# Shaping a nanobody against a bacterial nucleotidyltransferase domain

An arginine on one of the target's helices stands out at this site, meeting a leucine, two tyrosines and an aspartate of the starting nanobody. The target is a bacterial nucleotidyltransferase domain-containing protein.

Target sequence: MAEKRTSIKKIAQTYVAALKKSHIHVLKAYLFGSYAQHRFSENSDIDIAIVSNDFSGNRFSDRRLIVPLRRSIDKRIDPLPYRPEDFNESDPLVSAILKTGIQIDQ

Starting nanobody: EVKLVESGGGLVQPGGSLRLSCAASGSTGIINLMGWYRQTPGKQRDLVADIFSIGLTFYGDSVKGRFTISRDNTKNTVYLQMNSLKPEDTAVYYCYGVKKKSGDYWGQGTQVTVSS

Structure prediction before any mutation:
Amino acid sequence: MAEKRTSIKKIAQTYVAALKKSHIHVLKAYLFGSYAQHRFSENSDIDIAIVSNDFSGNRFSDRRLIVPLRRSIDKRIDPLPYRPEDFNESDPLVSAILKTGIQIDQ
Amino acid sequence: EVKLVESGGGLVQPGGSLRLSCAASGSTGIINLMGWYRQTPGKQRDLVADIFSIGLTFYGDSVKGRFTISRDNTKNTVYLQMNSLKPEDTAVYYCYGVKKKSGDYWGQGTQVTVSS
């Protein structure tokens, strides 16, 4: 049986908490993709959009700040960093996240 | 602007040890992630190890158990202790750093050669 959405949401919450402990000020976080839309399999990535002013906008360096932290939590986590000014509906992926994503508190 | 300066490379026999250092200058605050990548000719840079300012560390599979990364936050300096060196560890080693909001920085690299 594939994992329940509640379990995936808890994994995402744990990841956001780890980012905060590493001094990334998370403004917003969203679970999106297959797990947010109940279309997941056991091998699906756990897609999490992370919105923070602490990102530079360089995809490589921004991912270096956040991707390693998944190792002690769940390697399926695929975090996508956004600066707040880039997290807007003119981006088709952001529009989809806002439409179908699940906001992760805290 | 942040500048990363490596030291400690050189020639060493198999089974030997080297210690690399990288000092960051020009930063008004802590560098959140510091670490090392290595590159052989014709290949992409591979992660060797990195360390967060909070002490959390990550290692590439080929160096785990042989290399130890550490840092001194008061000096913005990262160290790589390389033990049990093998010929396949021969590469240019680049210091790498990421500072929140600013992005990343690369050193100019230091050669490590492991050969009889």
């Amino acid at each position: 049986m594939a994992e329940k959405r509640t379990s995936i949401k808890k994994i995402a919450q744990t990841y956001v908490a780890a980012l905060k402990k590493s001094h990334i000020h998370v403004l917003k976080a969203y679970l999106f993709g297959s797990y947010a839309q109940h279309r997941f399999s056991e091998n699906s990535d756990i897609d999490i959009a992370i919105v923070s002013n602490d990102f530079s906008g360089n995809r490589f360096s921004d991912r270096r700040l956040i991707v390693p932290l998944r190792r002690s939590i769940d390697k399926r986590i695929d975090p996508l960093p956004y600066r707040p000014e880039d997290f807007n509906e003119s981006d088709p992926l952001v529009s989809a996240i806002l439409k179908t994503g699940i906001q992760i508190d805290q | 602007e942040v500048k990363l300066v490596e030291s400690g490379g050189g020639l060493v026999q198999p089974g030997g040890s080297l210690r690399l250092s990288c000092a960051a200058s020009g930063s008004t605050g802590i560098i959140n992630l510091m670490g090392w990548y290595r590159q052989t000719p014709g290949k992409q840079r591979d992660l060797v190890a990195d360390i967060f300012s909070i002490g959390l560390t990550f290692y590439g599979d080929s160096v785990k158990g042989r290399f130890t990364i550490s840092r001194d936050n008061t000096k913005n300096t990262v160290y790589l202790q390389m033990n049990s060196l093998k010929p396949e560890d021969t590469a240019v080693y680049y210091c790498y750093g990421v500072k929140k909001k600013s992005g990343d920085y690369w050193g100019q690299g230091t050669q490590v050669t492991v050969s009889s």

All structures here are computer models, and every effect on binding is predicted from them rather than measured. Numbering runs sequentially along each chain, without an antibody numbering scheme.

That arginine is the target's Arg64. Near it lie the helical residues Ser61, Leu65, Pro68, Leu69 and Arg71, while His23 and Asp54 sit in loops. Changes are always in the nanobody, and the residues they touch are the target's. Each mutant is compared with the parent, the best design so far, and its changes are kept only if it becomes the new parent.

## Mutant 1

Q: In CDR2, Asp50 forms a salt bridge with the target's Arg64, and Tyr59 grazes Arg71. After changing aspartate 50 to lysine and tyrosine 59 to arginine, is predicted binding up, down or flat?

A: Far down. No reliable pose emerges. Both changes bring positive charge toward target arginines, so repulsion is a likely cause.

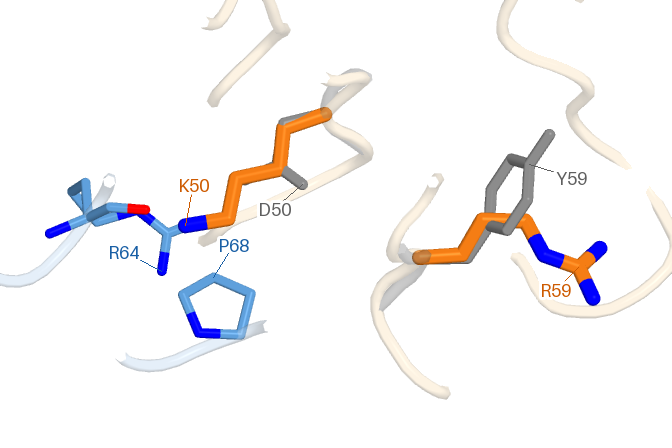
Aspartate 50 to lysine and tyrosine 59 to arginine, overlaid on the parent's pose by target Arg64 and Pro68, with old side chains gray, new ones orange and target residues blue. Only one of the repeated predictions is pictured each time, with dashes for its possible hydrogen bonds; a bond that most other predictions lack is treated as absent in the text.

## Mutant 2

Q: In CDR2, Thr57 has no lasting contact and Phe58 rests on Pro68 and Arg71; CDR3's Ser102 brushes Ser56. Do threonine 57 to asparagine, phenylalanine 58 to tryptophan and serine 102 to tyrosine damage binding?

A: They don't; predicted binding improves, making this the new parent. Trp58 lies against Arg71 alone, Asn57 stays free, and Tyr102 only brushes Ser56. The nanobody's Tyr37 loses its hydrogen bond to Arg64, and its Lys64 no longer crowds the like-charged Arg71. A broader ring may suit that arginine, though no change is isolated.

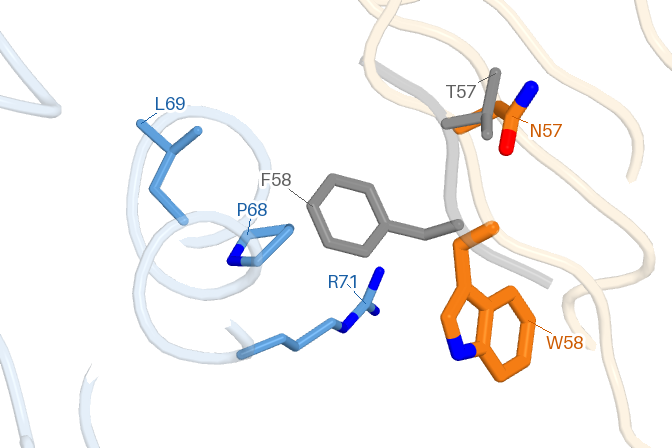
Phenylalanine 58 to tryptophan and threonine 57 to asparagine, with target Pro68, Leu69 and Arg71.

## Mutant 3

Q: CDR1's Asn32 leans on Leu65, and CDR2's Leu56 skims Leu69. Do asparagine 32 to tyrosine and leucine 56 to valine make a stronger or weaker candidate?

A: Much weaker, by prediction. The model cannot place the nanobody convincingly. Either change could disturb the fit along the target's leucines.

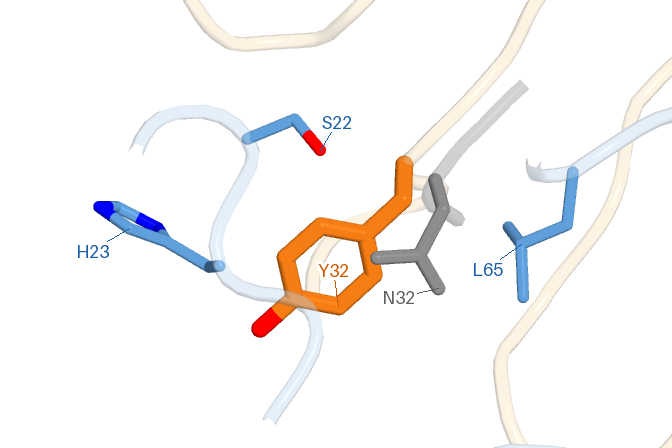
Asparagine 32 to tyrosine, with target Ser22, His23 and Leu65.

## Mutant 4

Q: Asn32 touches Leu65 and Tyr102 grazes Ser56. CDR3's Lys100 hydrogen-bonds to the His23 backbone and forms a salt bridge with Asp54. With asparagine 32 to serine, lysine 100 to phenylalanine and tyrosine 102 to histidine, would the mutant bind less well than the parent?

A: Yes, far less well in the prediction, with no trustworthy pose. Phenylalanine's side chain can make neither of lysine's polar bonds, which may contribute.

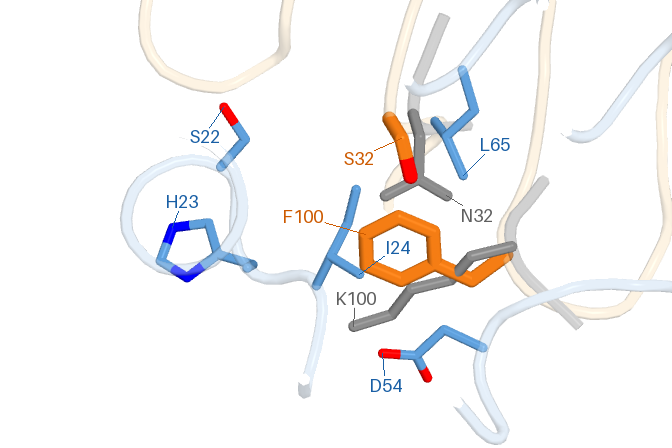
Lysine 100 to phenylalanine and asparagine 32 to serine, with target Ser22, His23, Ile24, Asp54 and Leu65.

## Mutant 5

Q: In CDR3, Tyr102 brushes Ser56 and Asp104 sits against Ser61. Is a mutant with tyrosine 102 to phenylalanine and aspartate 104 to asparagine worth synthesizing for tighter binding?

A: No, it is predicted to bind far worse. Both positions keep their contacts, and the nanobody's Tyr37 even regains its bond to Arg64, so contacts don't explain the drop. Losing a negative charge near that arginine might.

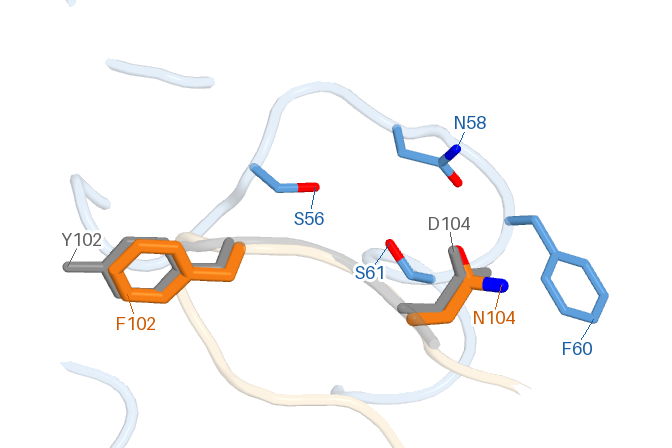
Aspartate 104 to asparagine and tyrosine 102 to phenylalanine, with target Ser56, Asn58, Phe60 and Ser61.

## Mutant 6

Q: CDR1's Leu33 touches Arg64, CDR3's Val98 meets Ser61 and Leu65, and Asp104 meets Ser61. Up, down or flat after leucine 33 to phenylalanine, valine 98 to glutamate and aspartate 104 to asparagine?

A: Predicted binding is far down, and the pose is uncertain. Burying a glutamate against Leu65 is probably costly, though the other changes may also hurt.

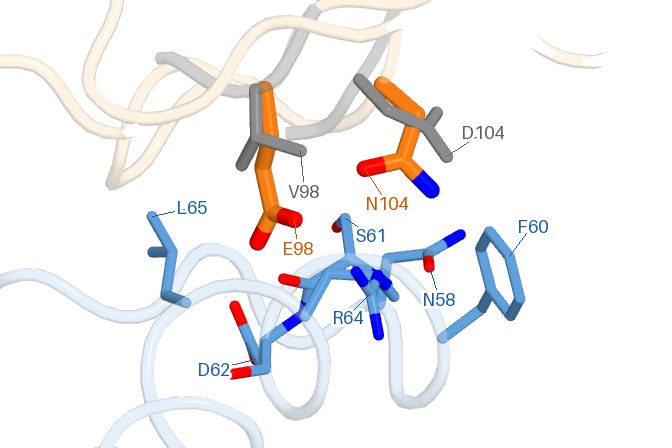
Valine 98 to glutamate and aspartate 104 to asparagine, overlaid on the parent's pose near target Ser61, Arg64 and Leu65.

## Mutant 7

Q: Leu33 contacts Arg64, CDR2's Ile54 contacts Ser22, and CDR3's Gly103 skims Ser56 and Ser61. Is binding damaged by leucine 33 to methionine, isoleucine 54 to valine and glycine 103 to alanine?

A: It is; predicted binding suffers badly, and no dependable pose appears. The changes are chemically mild, but CDR3 may need a backbone shape that glycine allows.

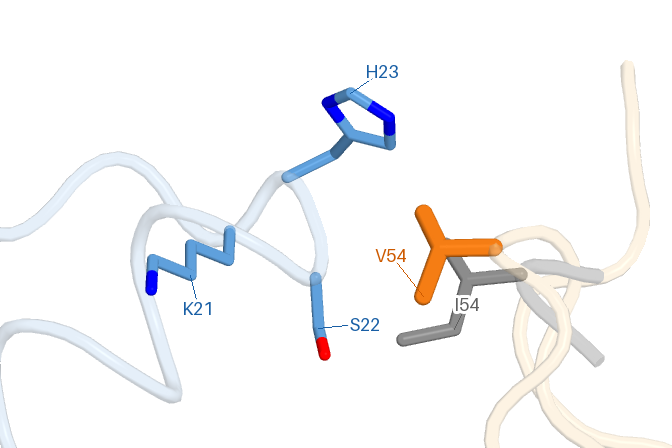
Isoleucine 54 to valine, with target Lys21, Ser22 and His23.

## Mutant 8

Q: CDR2's Phe52 covers Leu65 and Pro68, Ile54 touches Ser22, and CDR3's Lys101 pairs backbone to backbone with the target's Asp54. Stronger or weaker with phenylalanine 52 to tyrosine, isoleucine 54 to leucine and lysine 101 to arginine?

A: Weaker, the model suggests. Tyr52 hydrogen-bonds to the Leu65 backbone, Leu54 reaches His23, and Arg101 adds a salt bridge with Asp54. However, Leu33 leaves Arg64 and the nanobody's Tyr96 leaves Phe60. The new bonds may not repay the shifted packing.

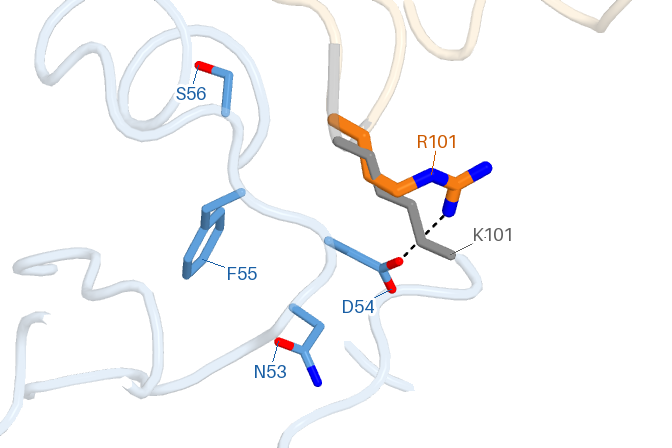
Lysine 101 to arginine, with target Asn53, Asp54, Phe55 and Ser56.

## Mutant 9

Q: Leu56 lightly touches Leu69, and Asp104 rests on Ser61. Would leucine 56 to serine with aspartate 104 to threonine bind less well than the parent?

A: Yes, predicted binding is much poorer, without a credible pose. The pair removes a greasy side chain and a negative charge, and either could matter.

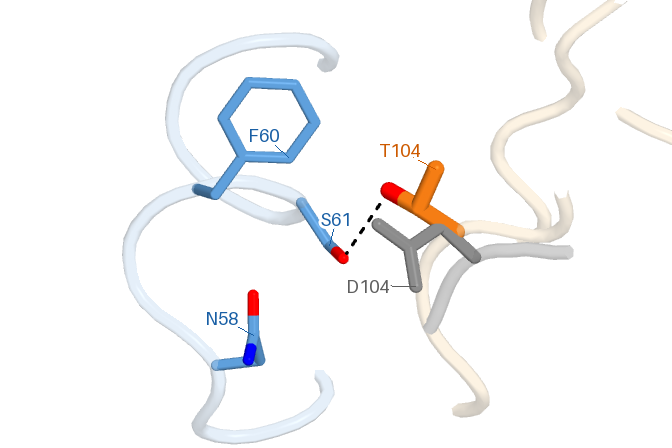
Aspartate 104 to threonine, with target Asn58, Phe60 and Ser61.

## Mutant 10

Q: Lys100 holds the target's His23 and Asp54, Lys101 also holds Asp54, and Asp104 meets Ser61. Are lysine 100 to alanine, lysine 101 to glycine and aspartate 104 to leucine worth making together?

A: No, expected binding is far worse, and the model finds no settled pose. Stripping these charges from CDR3 probably weakens its grip on the target's loops.

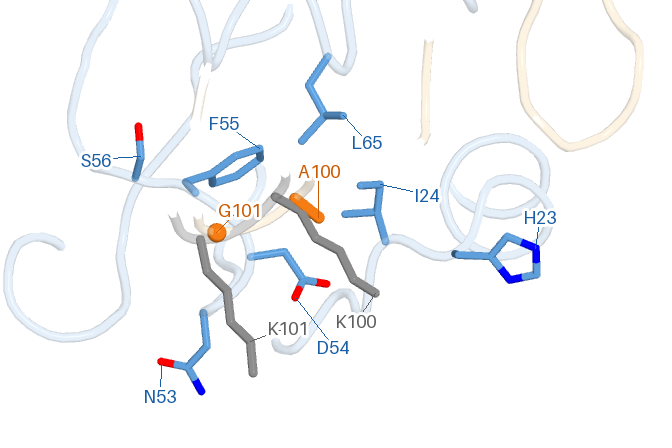
Lysine 100 to alanine and lysine 101 to glycine, with target residues including His23, Ile24 and Asp54.

## Mutant 11

Q: Leu33 and Asp50 both engage Arg64, and Asp104 touches Ser61. Up, down or flat after leucine 33 to tryptophan, aspartate 50 to isoleucine and aspartate 104 to tyrosine?

A: Steeply down in the prediction, with the placement left in doubt. Trading acids for bulk plausibly leaves Arg64 crowded and without a charge partner.

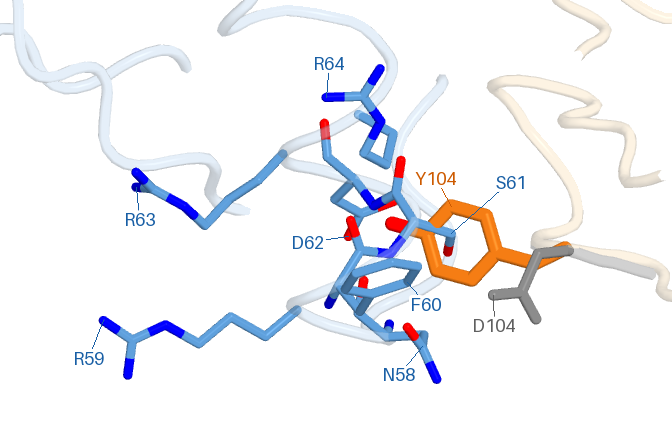
Aspartate 104 to tyrosine, overlaid on the parent's pose beside target Asn58 through Arg64.

## Mutant 12

Q: Ile54 lies against Ser22, and Lys101 shares a backbone hydrogen bond with the target's Asp54. Do isoleucine 54 to threonine and lysine 101 to arginine damage binding?

A: They don't; predicted binding improves, and this becomes the parent. Thr54 just skims Lys21, Ser22 and His23. Arg101 keeps the backbone bond and adds a salt bridge with Asp54. The nanobody's Asp50 now pairs with Arg71, Leu33 moves to Leu65, and Phe52 trades Leu65 for Leu69. Mutant 8 also had Arg101, so the gain may depend on a small polar residue suiting this polar edge.

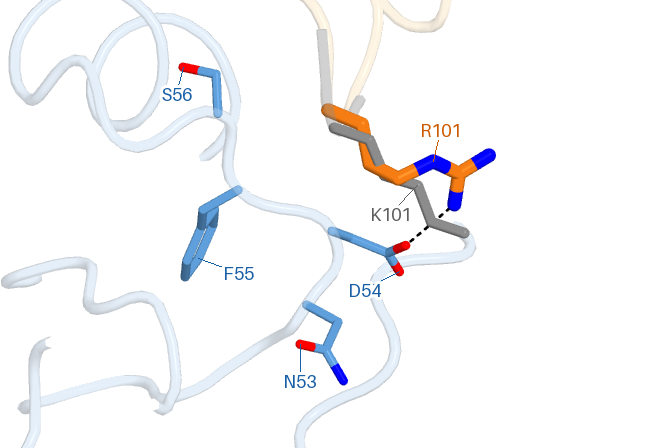
Lysine 101 to arginine, beside target Asn53 through Ser56.

## Mutant 13

Q: Leu33 now touches Leu65, and Asp50 pairs with Arg71. Stronger or weaker with leucine 33 to isoleucine and aspartate 50 to proline?

A: Much weaker, as modelled. The nanobody docks differently, with Ile33 against Leu93 and Pro50 holding nothing steadily. Proline removes the salt bridge and may distort its own strand.

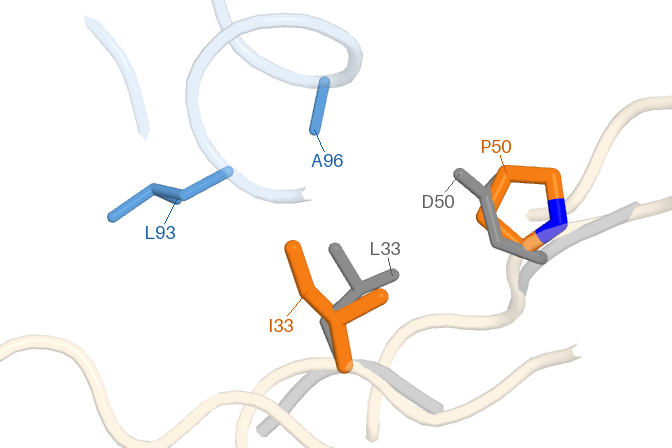
Leucine 33 to isoleucine and aspartate 50 to proline, with the parent overlaid on the new pose near target Leu93 and Ala96.

## Mutant 14

Q: Trp58 lies on Arg71, and Tyr102 brushes Ser56. Would tryptophan 58 to phenylalanine with tyrosine 102 to serine bind less well than the parent?

A: Yes, far less well by prediction. Both positions keep their partners, but Asp50 swings from Arg71 to Arg64, and Val98 loses Arg64. Since this reverses two changes from mutant 2, at least one of the larger rings probably matters.

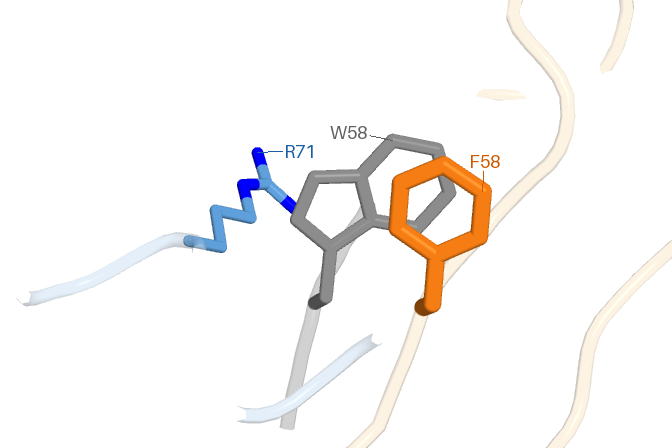
Tryptophan 58 to phenylalanine, with target Arg71.

## Mutant 15

Q: Phe52 covers Pro68 and Leu69, and Leu56 grazes Leu69. Is phenylalanine 52 to histidine with leucine 56 to proline worth synthesizing?

A: No, computed binding is far worse. His52 hydrogen-bonds to the Leu65 backbone but leaves Pro68, while Pro56 presses on Leu69. Both Asp50 and Trp58 lose Arg71, suggesting that a reshaped CDR2 releases this end of the site.

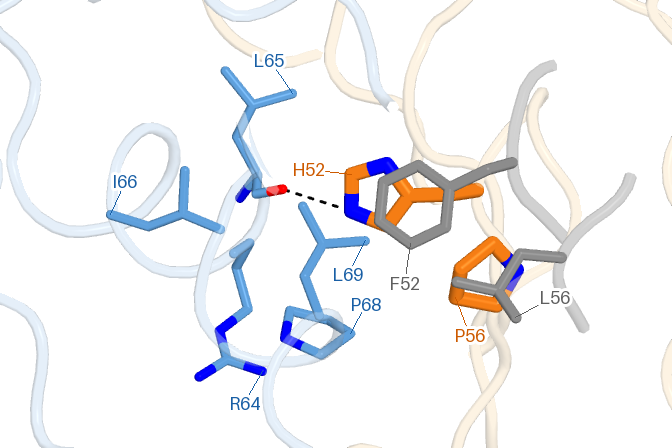
Phenylalanine 52 to histidine and leucine 56 to proline, with target Arg64, Leu65, Ile66, Pro68 and Leu69.

## Mutant 16

Q: Thr54 skims Lys21 through His23, Trp58 covers Arg71, and Lys100 bonds to His23 and Asp54. Up, down or flat after threonine 54 to glycine, tryptophan 58 to glycine and lysine 100 to isoleucine?

A: Down, in the prediction. Gly54 has no lasting contact, and Gly58 scarcely reaches Arg71. Ile100 nestles against His23, Ile24 and Asp54 without lysine's polar bonds. Those lost bonds and the missing ring could each contribute.

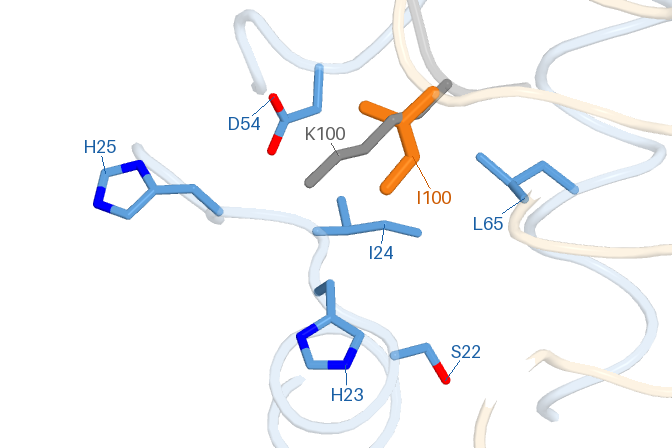
Lysine 100 to isoleucine, with target Ser22 through His25, Asp54 and Leu65.

## Mutant 17

Q: Leu33 meets Leu65, Asp50 pairs with Arg71, and Phe52 covers Pro68 and Leu69. Is binding damaged by leucine 33 to glutamate, aspartate 50 to proline and phenylalanine 52 to leucine?

A: It is; predicted binding falls sharply, and no pose is convincing. The mutant likely loses both its salt bridge to Arg71 and its fit to the hydrophobic patch.

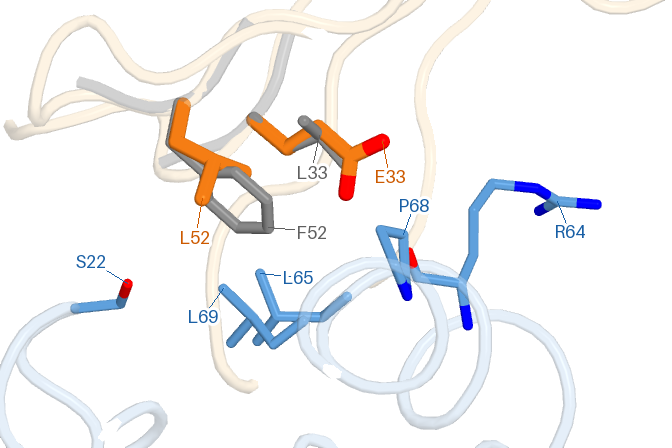
Leucine 33 to glutamate and phenylalanine 52 to leucine, overlaid on the parent's pose near target Arg64, Leu65, Pro68 and Leu69.

## Mutant 18

Q: CDR3's Tyr96 rests on Arg64, and Gly103 skims Ser56 and Ser61. Stronger or weaker with tyrosine 96 to alanine and glycine 103 to alanine?

A: Far weaker, by prediction, with no secure placement. Alanine cannot cover Arg64 as a ring does, but Ala103, shared with mutant 7, is also suspect.

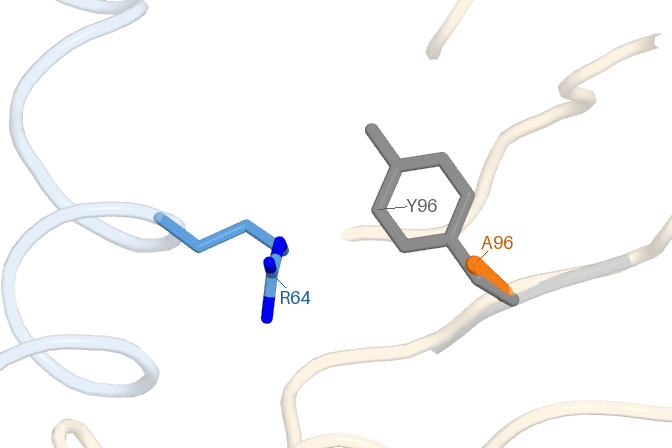
Tyrosine 96 to alanine, overlaid on the parent's pose by target Arg64.

## Mutant 19

Q: Phe52 covers Pro68 and Leu69, and Tyr102 brushes Ser56. Would phenylalanine 52 to tyrosine with tyrosine 102 to phenylalanine bind less well than the parent?

A: No, about as well in the prediction, so the parent stays. Tyr52 keeps its packing and hydrogen-bonds to the Leu65 backbone; Phe102 still brushes Ser56. Arg101 swaps its Asp54 salt bridge for a bond to the Asn53 backbone and nears the like-charged Arg83. Gains and losses may cancel. Phe102 seems tolerable, which points to Asn104 as mutant 5's problem.

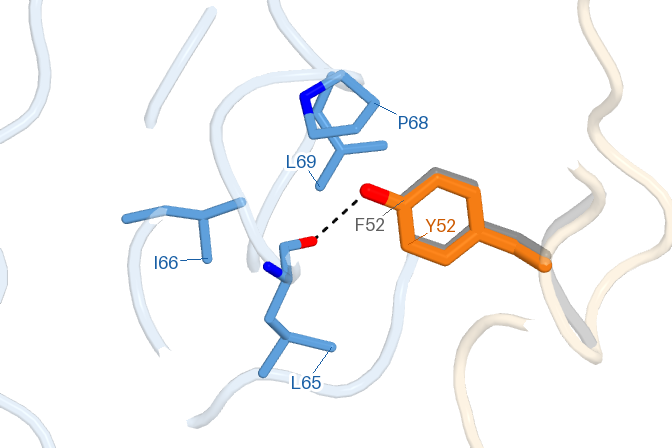
Phenylalanine 52 to tyrosine, with target Leu65, Ile66, Pro68 and Leu69.

## What this target wants

Mutant 12 is the best design overall, with a confidently modelled interface and better predicted binding than the start. It carries threonine 57 to asparagine, phenylalanine 58 to tryptophan, serine 102 to tyrosine, isoleucine 54 to threonine and lysine 101 to arginine.

Final nanobody: EVKLVESGGGLVQPGGSLRLSCAASGSTGIINLMGWYRQTPGKQRDLVADIFSTGLNWYGDSVKGRFTISRDNTKNTVYLQMNSLKPEDTAVYYCYGVKKRYGDYWGQGTQVTVSS

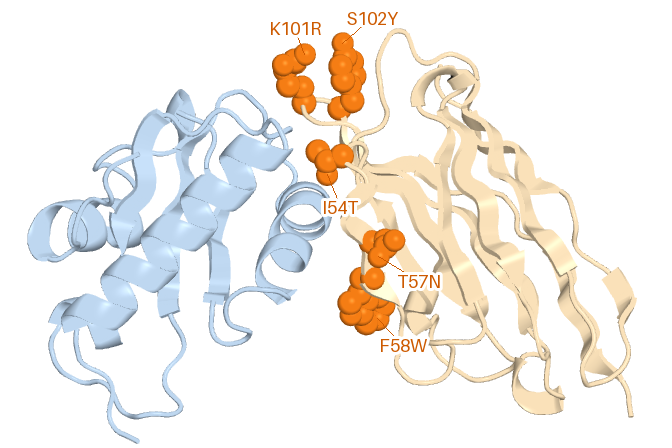
The final complex, with the target pale blue, the nanobody pale orange and side chains that differ from the start as orange spheres.

Changes always came in groups, so each position's preference is an inference. The predictions favor giving each target arginine an acid and a ring: the nanobody's Asp50 and Trp58 for Arg71, and its Asp104 and Tyr96 for Arg64, both acids forming salt bridges in the final model. For the target's hydrophobic Leu65, Pro68 and Leu69, they favor the nanobody's Leu33, Val98 and a phenylalanine or tyrosine at 52. The target's Asp54 suits the positive Lys100 and Arg101, with Lys100 also holding the His23 backbone. At the nanobody's edges, they lean toward threonine at 54, leucine at 56, an aromatic at 102 and glycine at 103.

The predictions disfavor removing the nanobody's acids at 50 or 104, replacing its Lys100 with a nonpolar residue, putting charge against the target's Leu65, and introducing proline into CDR2.